Student: The target is a peptidase M15B domain-containing protein from Pseudomonadota, and the binder is a nanobody.

Target sequence: MSDYIARITSLHAALGIPTDHTQLKALPPCQEATLLVPLGLDAFGRDQFAEPATADAWRTMQAAALAEGVVLQLASAFRSVDYQVGLIQRKLAQGQTIDAILQVSAAPGHSEHHTGRALDITTPNSEALEESFENTAAFTWLVQHAQQFGFQLSYPRNNPTGIVYEPWHWCYTPTATTTL

Starting nanobody: QVQLVETGGGLVQPGGSLRLSCTASGFPIREYDLRWVRQAPGKGLEWLSGINVESGIITYADSVKGRFTISRDNAKNTLYLQMNSLQPDDTAVYFCAAQAPGSLLPPFQPHGLVYWGQGTQVTVSS

Backbone model:
């Protein structure tokens, strides 16, 4: 068992997440990035960070969209494993059950945001992290063009992971776009 | 009963050093965006340094980079600012601040409440 897997398994136990929880079987571990660069401020004035190749791809994609009159903004990017632990601890303290929490949140170590390659994307005049993002020109543009920049939609409707539909969540996977 | 208390200020000669402490009670600092901010006499607030809650990445204002070091001790629930090579224009009241993370679930709320300390005076004078 790698040191990372041992770390996240220990954190799951501390949070009361069973080792056989269905989410842990459905979502593979996501390695936490160790090299990050700033992306600048997100749509809400917060500093965001990503893995270097993802940052370059994002900037190129954002510029290409803007050239066609489409504004892409960030709502979120890199999240550490420790941050995810804190998120779950706050929800537990608010009285939510671990099962309810894991229906809408990844367990620590299982979020694509840990890799520094996942971006939550928004656009002006849209509610961030809402299904209504699918109704924007930004989402239409992303569906048509994001793969050219190495981004793919991680959680489409009826995806096999069981994560709810997330039209805002795009992940940089450039080697996965090469032909087989 | 949420509180931040700064200590460690005082009078120091130019070129000297001070270490400020900011102890939190009522919440764990590891779960918050943490900042040091100062206000010089007759001036507005100047952000100096912060620890990003999502990434753990530390950033500094250009005015203090290389001279100031932010750190934290989660077990003691304390944020620190080590200040070296102090000059008269570093004279200010220094505040720590902690901002709760917002909600990442609908409705999305990008910012939580910000808690401020009372401030500690640093005076750099020959």
């Amino acid at each position: 068992m790698s040191d990372y897997i041992a770390r996240i398994t220990s954190l799951h136990a501390a949070l009361g997440i069973p080792t056989d929880h269905t989410q842990l079987k459905a979502l593979p571990p996501c390695q936490e990035a160790t090299l990050l660069v700033p992306l600048g401020l997100d749509a809400f004035g917060r500093d965001q960070f990503a893995e270097p190749a993802t940052a370059d791809a994002w900037r190129t994609m954002q510029a290409a969209a803007l050239a066609e009159g489409v504004v892409l903004q960030l709502a979120s990017a890199f999240r550490s494993v420790d941050y995810q632990v804190g998120l779950i601890q706050r929800k537990l303290a608010q009285g939510q059950t671990i099962d309810a929490i894991l229906q809408v949140s990844a367990a620590p170590g299982h979020s694509e945001h840990h890799t520094g390659r996942a971006l939550d994307i928004t656009t002006p005049n849209s509610e961030a992290l809402e299904e209504s993002f699918e109704n924007t020109a930004a989402f239409t543009w992303l569906v048509q063009h994001a793969q050219q920049f190495g981004f793919q939609l991680s959680y489409p409707r009826n995806n096999p992971t069981g994560i709810v539909y997330e039209p805002w969540h795009w992940c940089y996977t450039p080697t996965a776009t090469t032909t087989l | 009963q949420v509180q931040l208390v700064e200590t460690g200020g005082g009078l120091v000669q130019p070129g000297g050093s001070l270490r400020l402490s900011c102890t939190a009670s009522g919440f764990p600092i590891r779960e918050y965006d943490l900042r040091w901010v100062r206000q010089a006499p007759g001036k507005g607030l100047e952000w100096l340094s912060g620890i990003n809650v999502e990434s753990g990445i530390i950033t500094y204002a250009d005015s203090v980079k290389g001279r100031f070091t932010i750190s934290r001790d989660n077990a003691k629930n304390t944020l620190y600012l080590q200040m070296n090579s102090l000059q008269p224009d570093d004279t200010a009241v220094y505040f720590c601040a902690a901002q709760a993370p917002g909600s990442l679930l609908p409705p999305f709320q990008p910012h939580g409440l910000v808690y401020w300390g009372q401030g500690t005076q640093v005076t750099v004078s020959s």

How does the nanobody sit on the target?

Tutor: The structures and effects we discuss are a structural model's predictions, plausible but unverified by measurement. Numbering is sequential along each chain, with no antibody scheme.

In CDR1, Glu31 forms a salt bridge with target Arg90. CDR2 lies against target Leu36, Phe49, Phe78 and Tyr83, with polar links to Arg46, Asp47 and Ser80. CDR3 reaches target Phe44, Arg79, Tyr83, Lys91 and Leu129. This design is our parent until a mutant outranks it and takes its place.

Student: Is predicted binding better after Glu31Tyr and Phe108Tyr, or not? Glu31 pairs with target Arg90, and Phe108 rests on target Leu129.

Tutor: It's predicted to be worse. The mutant has no reliable pose, so its contacts are unknown. The lost charge pair or the added hydroxyl at 108 could be responsible.

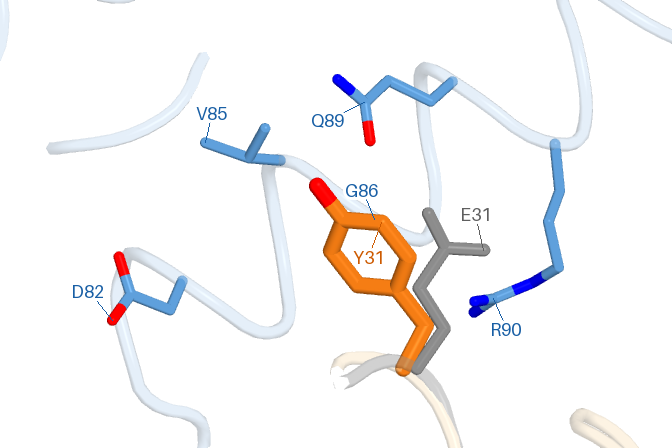
Glu31Tyr is laid onto the parent's pose, with the old side chain gray, the new one orange, and target residues, including Gly86 and Arg90, blue. These views use one predicted model apiece and draw its polar contacts as dashes; the text counts only contacts that most of the models share.

Student: Asn52 touches target Phe49 and hydrogen-bonds to the Asp47 backbone. Glu54 pairs with target Arg46, touches Tyr83 and bonds to Ser80 through its backbone. Do Asn52Phe and Glu54Ile reduce the binder's hold?

Tutor: Yes, the predicted hold is reduced. No dependable pose emerges, but two hydrophobic side chains probably serve this partly polar patch poorly.

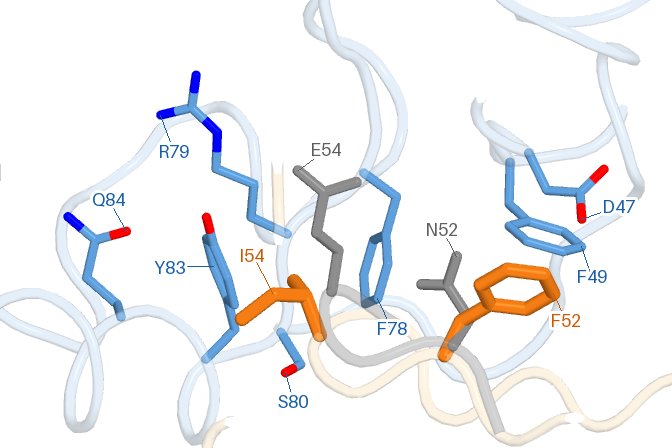
Glu54Ile and Asn52Phe are overlaid on the parent's pose near target Asp47, Phe49 and Ser80.

Student: Is Glu54Ser with Pro106Leu predicted to strengthen or weaken binding? Glu54 has that bridge to target Arg46, while Pro106 has no lasting contact.

Tutor: To weaken it. The placement is uncertain, though serine, short and neutral, cannot replace a salt bridge, which may explain the loss.

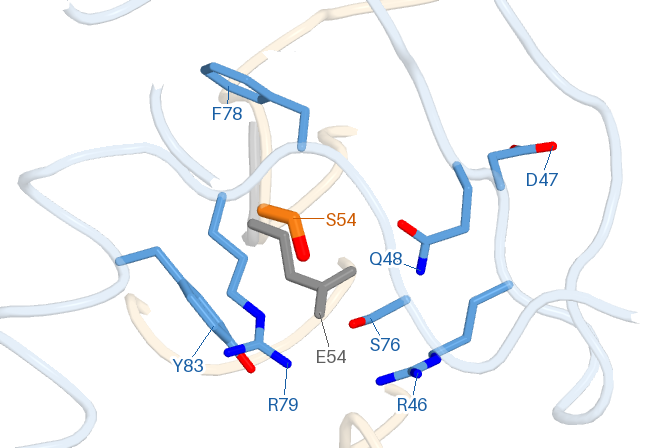
Glu54Ser is shown with target Arg46, Arg79 and Tyr83.

Student: Ser55 lies against target Phe78, and Phe108 against target Leu129. After Ser55Ala and Phe108Gly, does the binder attach better?

Tutor: No, it is expected to attach less well. A hydroxyl and a ring disappear together, and without a trustworthy pose neither can be singled out.

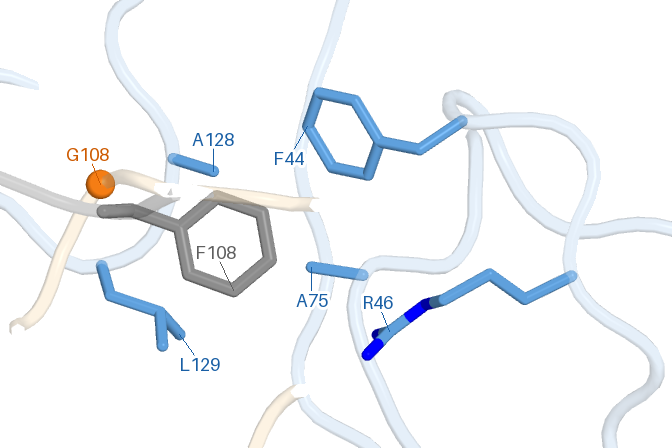
Phe108Gly is overlaid on the parent's pose near target Phe44 and Leu129.

Student: Ile57 touches target Leu36 and Phe49. Is the effect of Ile57Gln on affinity positive, negative or null, when paired with Pro106Leu at that noncontacting position?

Tutor: About null in the prediction, so the parent stays. Gln57 keeps target Phe49 but loses Leu36, and Leu106 finds no steady partner. Binder Gln99 gains a hydrogen bond to the target's Phe44 backbone, so small gains and losses may cancel.

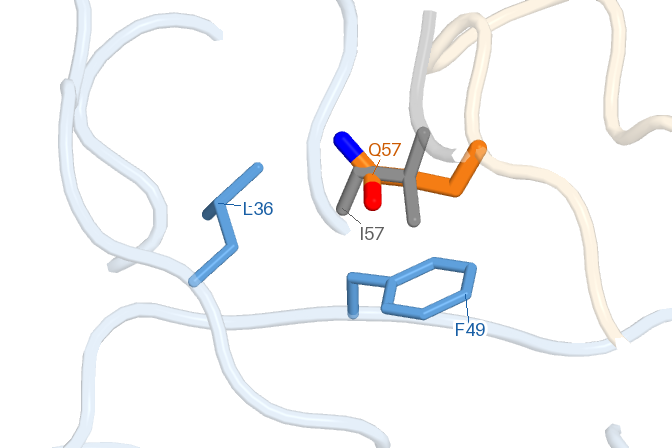
Ile57Gln is shown with target Leu36 and Phe49.

Student: Any binding benefit from Asn52Glu and Ser55Asn? The old residues meet target Asp47, Phe49 and Phe78.

Tutor: None, the pair is a predicted liability. The model settles on no pose, but a carboxylate near target Asp47 might be repelled.

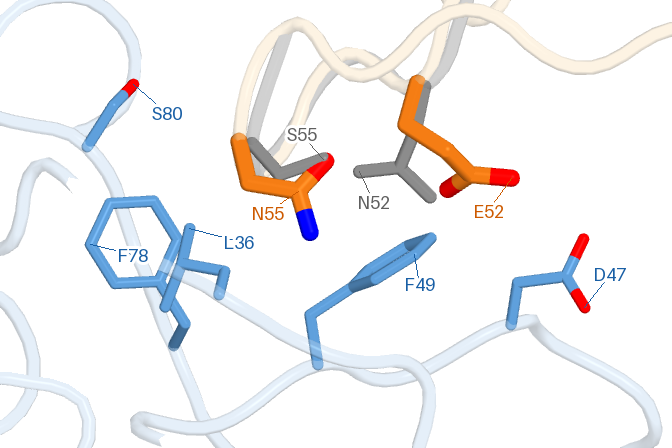
Asn52Glu and Ser55Asn are overlaid on the parent's pose near target Asp47, Phe49 and Phe78.

Student: Glu31 reaches target Arg90, and Leu104 lies against target Arg79 and Leu129. Is binding better after Glu31Asp and Leu104Asp?

Tutor: No, it's computed to be worse, with no clear placement. Aspartate shortens the reach at 31 and puts a charge into a nonpolar contact at 104. Either could hurt.

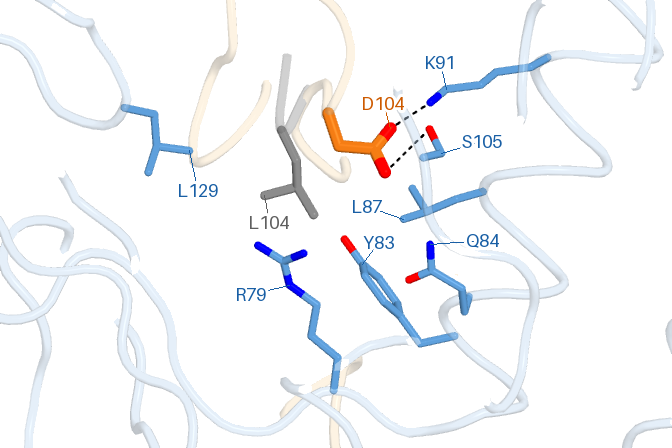
Leu104Asp is shown with target Arg79, Tyr83 and Leu129.

Student: Do Asn52Tyr and Glu54Thr loosen the hold? They replace the residues bonded to target Asp47 and Arg46.

Tutor: Yes, the modelled hold is looser. The contacts are unresolved, but this mutant also removes Glu54's charge, a plausible common cause. The bulk of tyrosine may contribute.

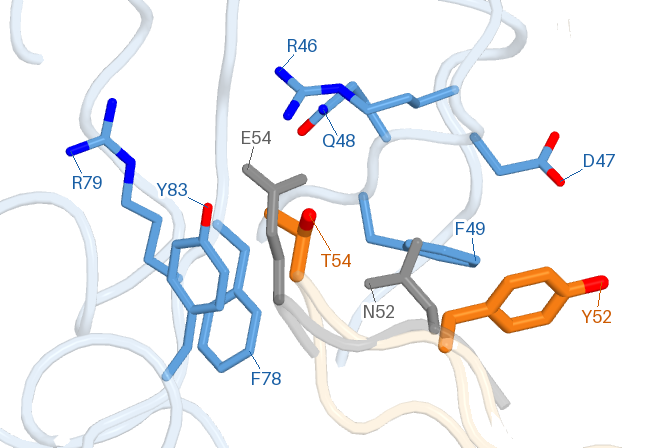
Glu54Thr and Asn52Tyr are shown with target Arg46, Asp47 and Phe49.

Student: Leu104 contacts target Arg79 and Leu129, and Pro110 contacts target Phe44. Should Leu104Glu with Pro110Leu strengthen or weaken binding?

Tutor: It is predicted to weaken it. No convincing pose results. Perhaps burying a glutamate costs more than the nearby arginine repays, or losing proline loosens the loop.

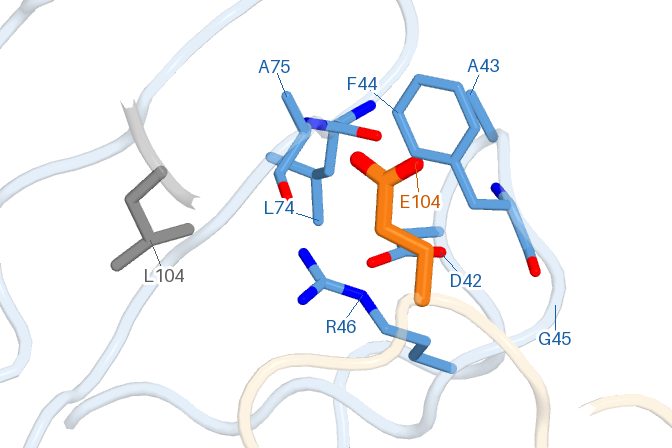
Leu104Glu is overlaid on the parent's pose, with target Phe44, Arg46 and Ala75.

Student: Does the binder attach better with Glu31Leu and Leu104Met, where the old residues meet target Arg90, Arg79 and Leu129?

Tutor: No, predicted attachment is poorer. Leucine cannot form the salt bridge, and methionine brings extra flexibility, but the pose is too uncertain to explain the result.

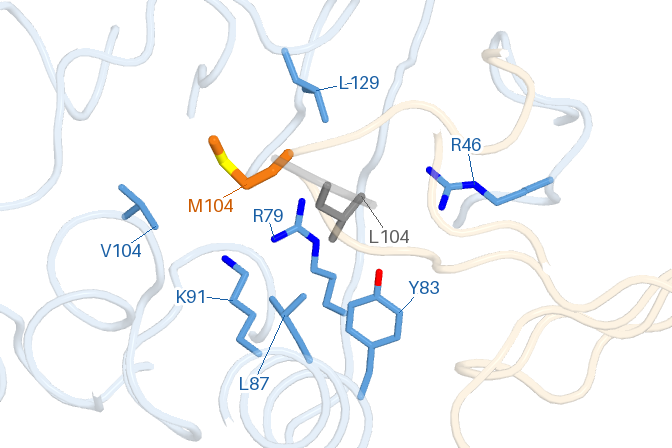
Leu104Met is shown with target Arg79, Leu87 and Leu129.

Student: Ile57 sits against target Leu36 and Phe49, and Pro110 against target Phe44. What is the effect of Ile57Trp and Pro110Ala on affinity?

Tutor: Negative, as modelled. With no firm pose, I can only suggest that tryptophan crowds its site or that alanine leaves CDR3 more mobile.

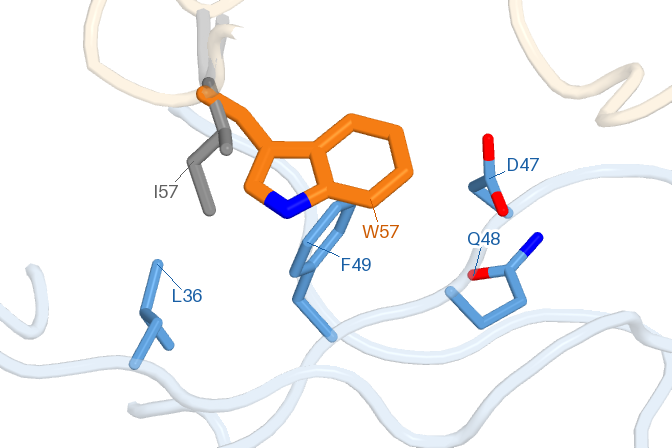
Ile57Trp is overlaid on the parent's pose near target Leu36 and Phe49.

Student: Any benefit from Asn52Met and Ser55Met, replacing the small polar residues beside target Asp47, Phe49 and Phe78?

Tutor: None, they are an expected liability. The binder cannot be placed reliably. Two longer, nonpolar side chains may fit badly where CDR2 approaches the target's backbone.

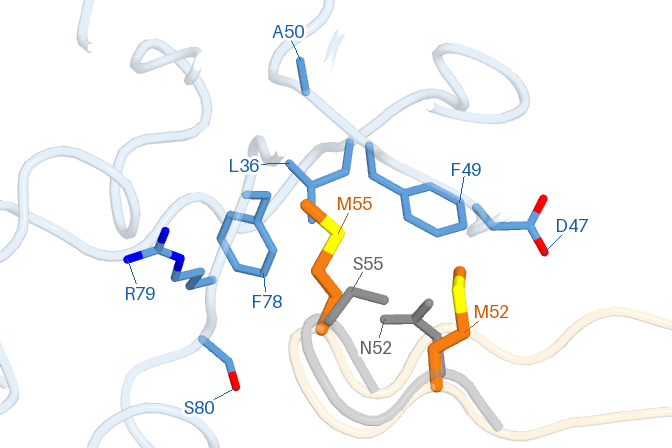
Asn52Met and Ser55Met are overlaid on the parent's pose near target Asp47, Phe49 and Phe78.

Student: Gly102, in CDR3, has no consistent contact with the target. Is binding better after Gly102Pro, or not?

Tutor: Far better in the prediction, and this mutant becomes the parent. Pro102 nestles against target Phe44 and Leu129. Binder Glu54 gains a hydrogen bond to target Ser76, and the binder's Phe108 backbone gains one to target Glu130. Binder Thr59 now touches target Phe49, while binder Asn52 loses that contact.

As the only mutation, proline earns the credit. Its ring probably supplies nonpolar surface that glycine lacks, while restricting the backbone so that the loop gives up less freedom on binding.

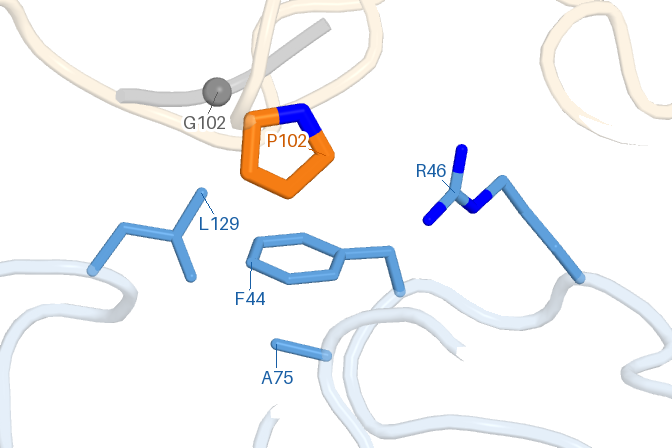
Gly102Pro is shown near target Phe44, Ala75 and Leu129, with the old binder laid onto the new pose.

Student: In this parent, Asn52 still bonds to the target's Asp47 backbone, and Pro110 has no stable contact. Do Asn52His and Pro110Arg reduce the hold?

Tutor: No, the predicted hold becomes firmer, and both mutations carry forward. His52 keeps the backbone bond and also lies against target Phe49. Arg110 forms a salt bridge with target Glu130 and a hydrogen bond to the Ala128 backbone.

Elsewhere, binder Gln99 bonds to the target's Phe44 backbone, and it and binder Pro101 meet target Arg46. Binder Glu54 loses links to target Ser76 and Arg79, and binder Thr59 loses one to target Asp47. Histidine may suit its site by combining a ring with hydrogen bonding, and arginine by complementing an acidic loop, but their shares are unknown.

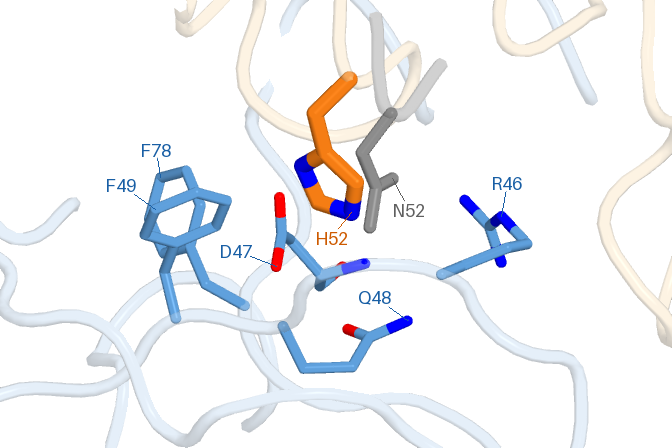
Asn52His is shown with target Asp47, Phe49 and Phe78.

Student: Glu31 lies against target Arg90 and pairs with its charge, while Phe108 now only grazes target Glu127. Is Glu31Phe with Phe108Gly predicted to strengthen or weaken binding?

Tutor: To strengthen it, making this the new parent. Phe31 covers Gly86, Leu87 and Arg90 on a target helix. The Gly108 backbone hydrogen-bonds to target Glu127, and binder Pro102 adds target Ala75.

Target Gly86 has no side chain, which probably leaves room for a flat ring, and glycine at 108 may let the loop approach more closely. Phe108Gly also appears in a poorer mutant with Ser55Ala, so its value may depend on its surroundings, and neither mutation is isolated here.

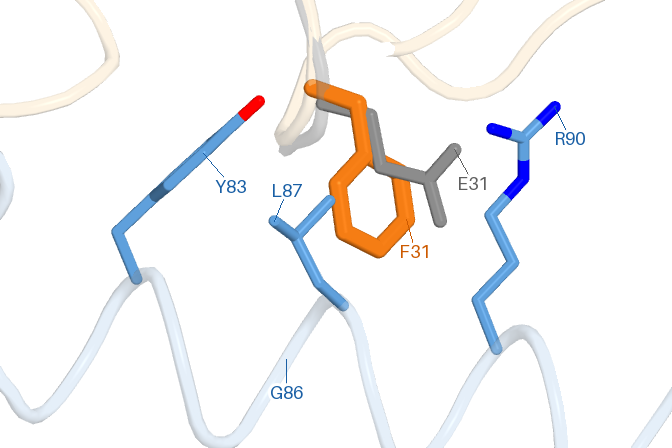
Glu31Phe is shown with target Gly86, Leu87 and Arg90.

Student: Asp33 and Glu54 both form salt bridges with target Arg46, and Glu54 also meets target Arg79, Ser80 and Tyr83. Does the binder attach better after Asp33Leu and Glu54Ile?

Tutor: No, it is predicted to attach far less well, and no credible pose remains. Removing both acids probably leaves target Arg46 without a countercharge from the binder.

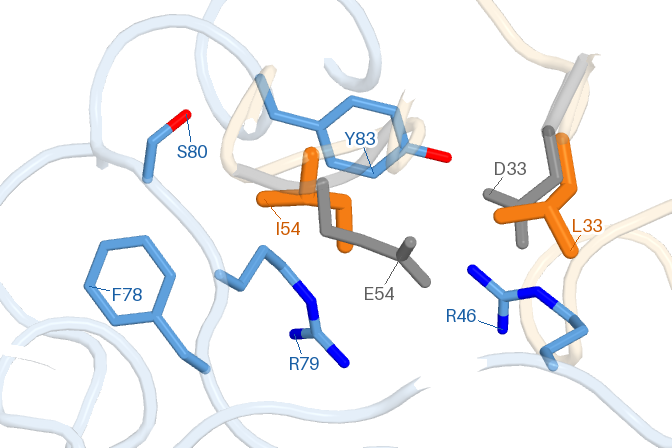
Glu54Ile and Asp33Leu are overlaid on the parent's pose near target Arg46, Ser80 and Tyr83.

Student: Ser55 touches target Phe78, and Pro102 touches target Phe44, Ala75 and Leu129. Is the effect of Ser55Thr with Pro102Gly positive, negative or null?

Tutor: Strongly negative for predicted affinity. Gly102 merely brushes target Phe44 and Leu129. Thr55 reaches target Leu36 and Phe49 as well as Phe78, and binder Arg30 and His52 gain hydrogen bonds to target Gln89 and Arg46, respectively, yet these do not compensate. Given what Gly102Pro does alone, losing proline is the likeliest cause.

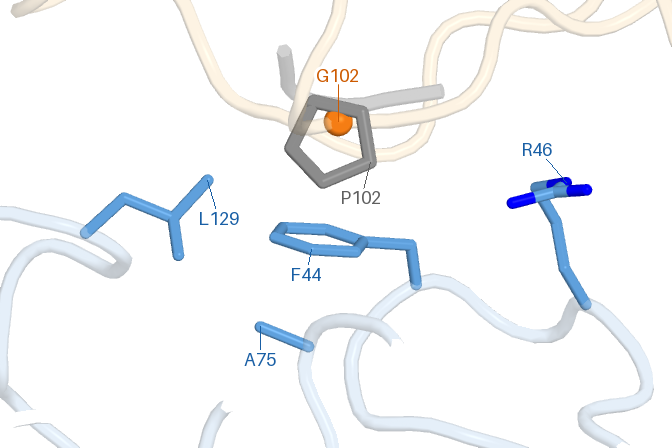
Pro102Gly is shown with target Phe44, Ala75 and Leu129.

Student: Any binding benefit from Phe31Tyr and Pro101Tyr? Phe31 covers target Gly86, Leu87 and Arg90, and Pro101 rests on target Arg46.

Tutor: None. They are a large predicted liability, so the parent stays. Tyr31 loses target Leu87. Tyr101 keeps target Arg46 and adds packing and hydrogen bonds with Ser76 and Arg79, but binder Pro102 loses target Ala75 and Leu129. The bulky residue at 101 may displace its neighbour, although the hydroxyl at 31 could also matter.

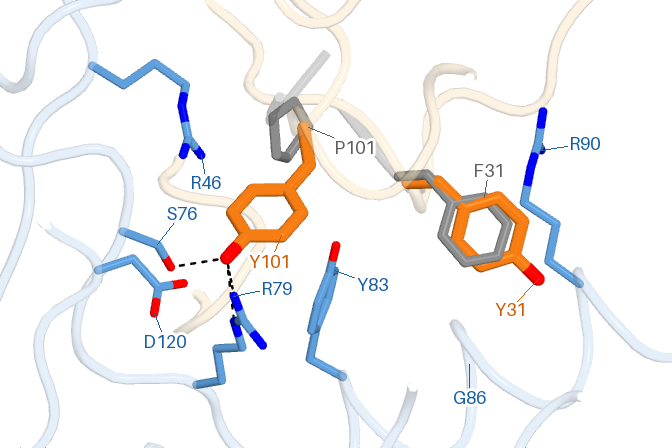
Pro101Tyr and Phe31Tyr are shown with target Arg46, Ser76, Arg79, Gly86 and Arg90.

Student: Which design ranks best overall?

Tutor: The one carrying Glu31Phe, Asn52His, Gly102Pro, Phe108Gly and Pro110Arg. It ranks far above the start, and its interface is predicted with confidence.

Its sequence: QVQLVETGGGLVQPGGSLRLSCTASGFPIRFYDLRWVRQAPGKGLEWLSGIHVESGIITYADSVKGRFTISRDNAKNTLYLQMNSLQPDDTAVYFCAAQAPPSLLPPGQRHGLVYWGQGTQVTVSS

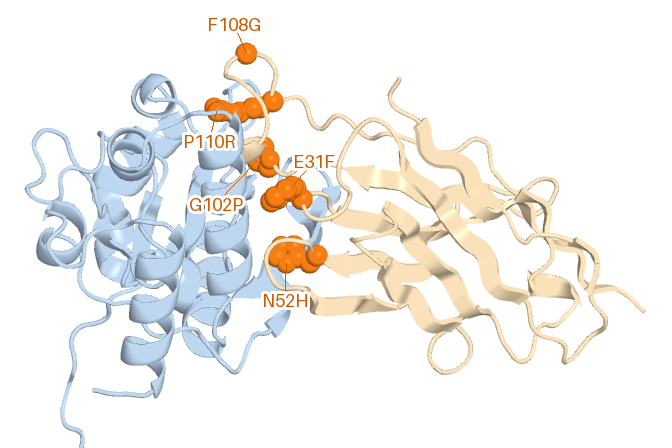
The whole final complex shows the target in pale blue and the binder in pale orange, with side chains that differ from the start as orange spheres.

Student: What does this target want from a binder?

Tutor: The predictions most clearly favor proline at binder position 102, compact and rigid against target Phe44, Ala75 and Leu129. They also favor keeping acids at 33 and 54 around target Arg46, with the backbone at 54 bonded to target Ser80.

On evidence from paired mutations, they favor phenylalanine at 31 against the target helix, histidine at 52 beside target Asp47 and Phe49, and glycine at 108 and arginine at 110 along the target loop from Glu127 to Glu130. Binder Val53, Ser55 and Ile57 supply modestly sized side chains against the target's aromatic residues, with glutamine apparently tolerated at 57.

They disfavor glycine at 102 and, less certainly, uncharged replacements at 54, acids at 104, tyrosine at 31 or 101, and acidic or large hydrophobic residues at 52. Extra contacts elsewhere seem a poor trade for disturbing the packing of Pro102.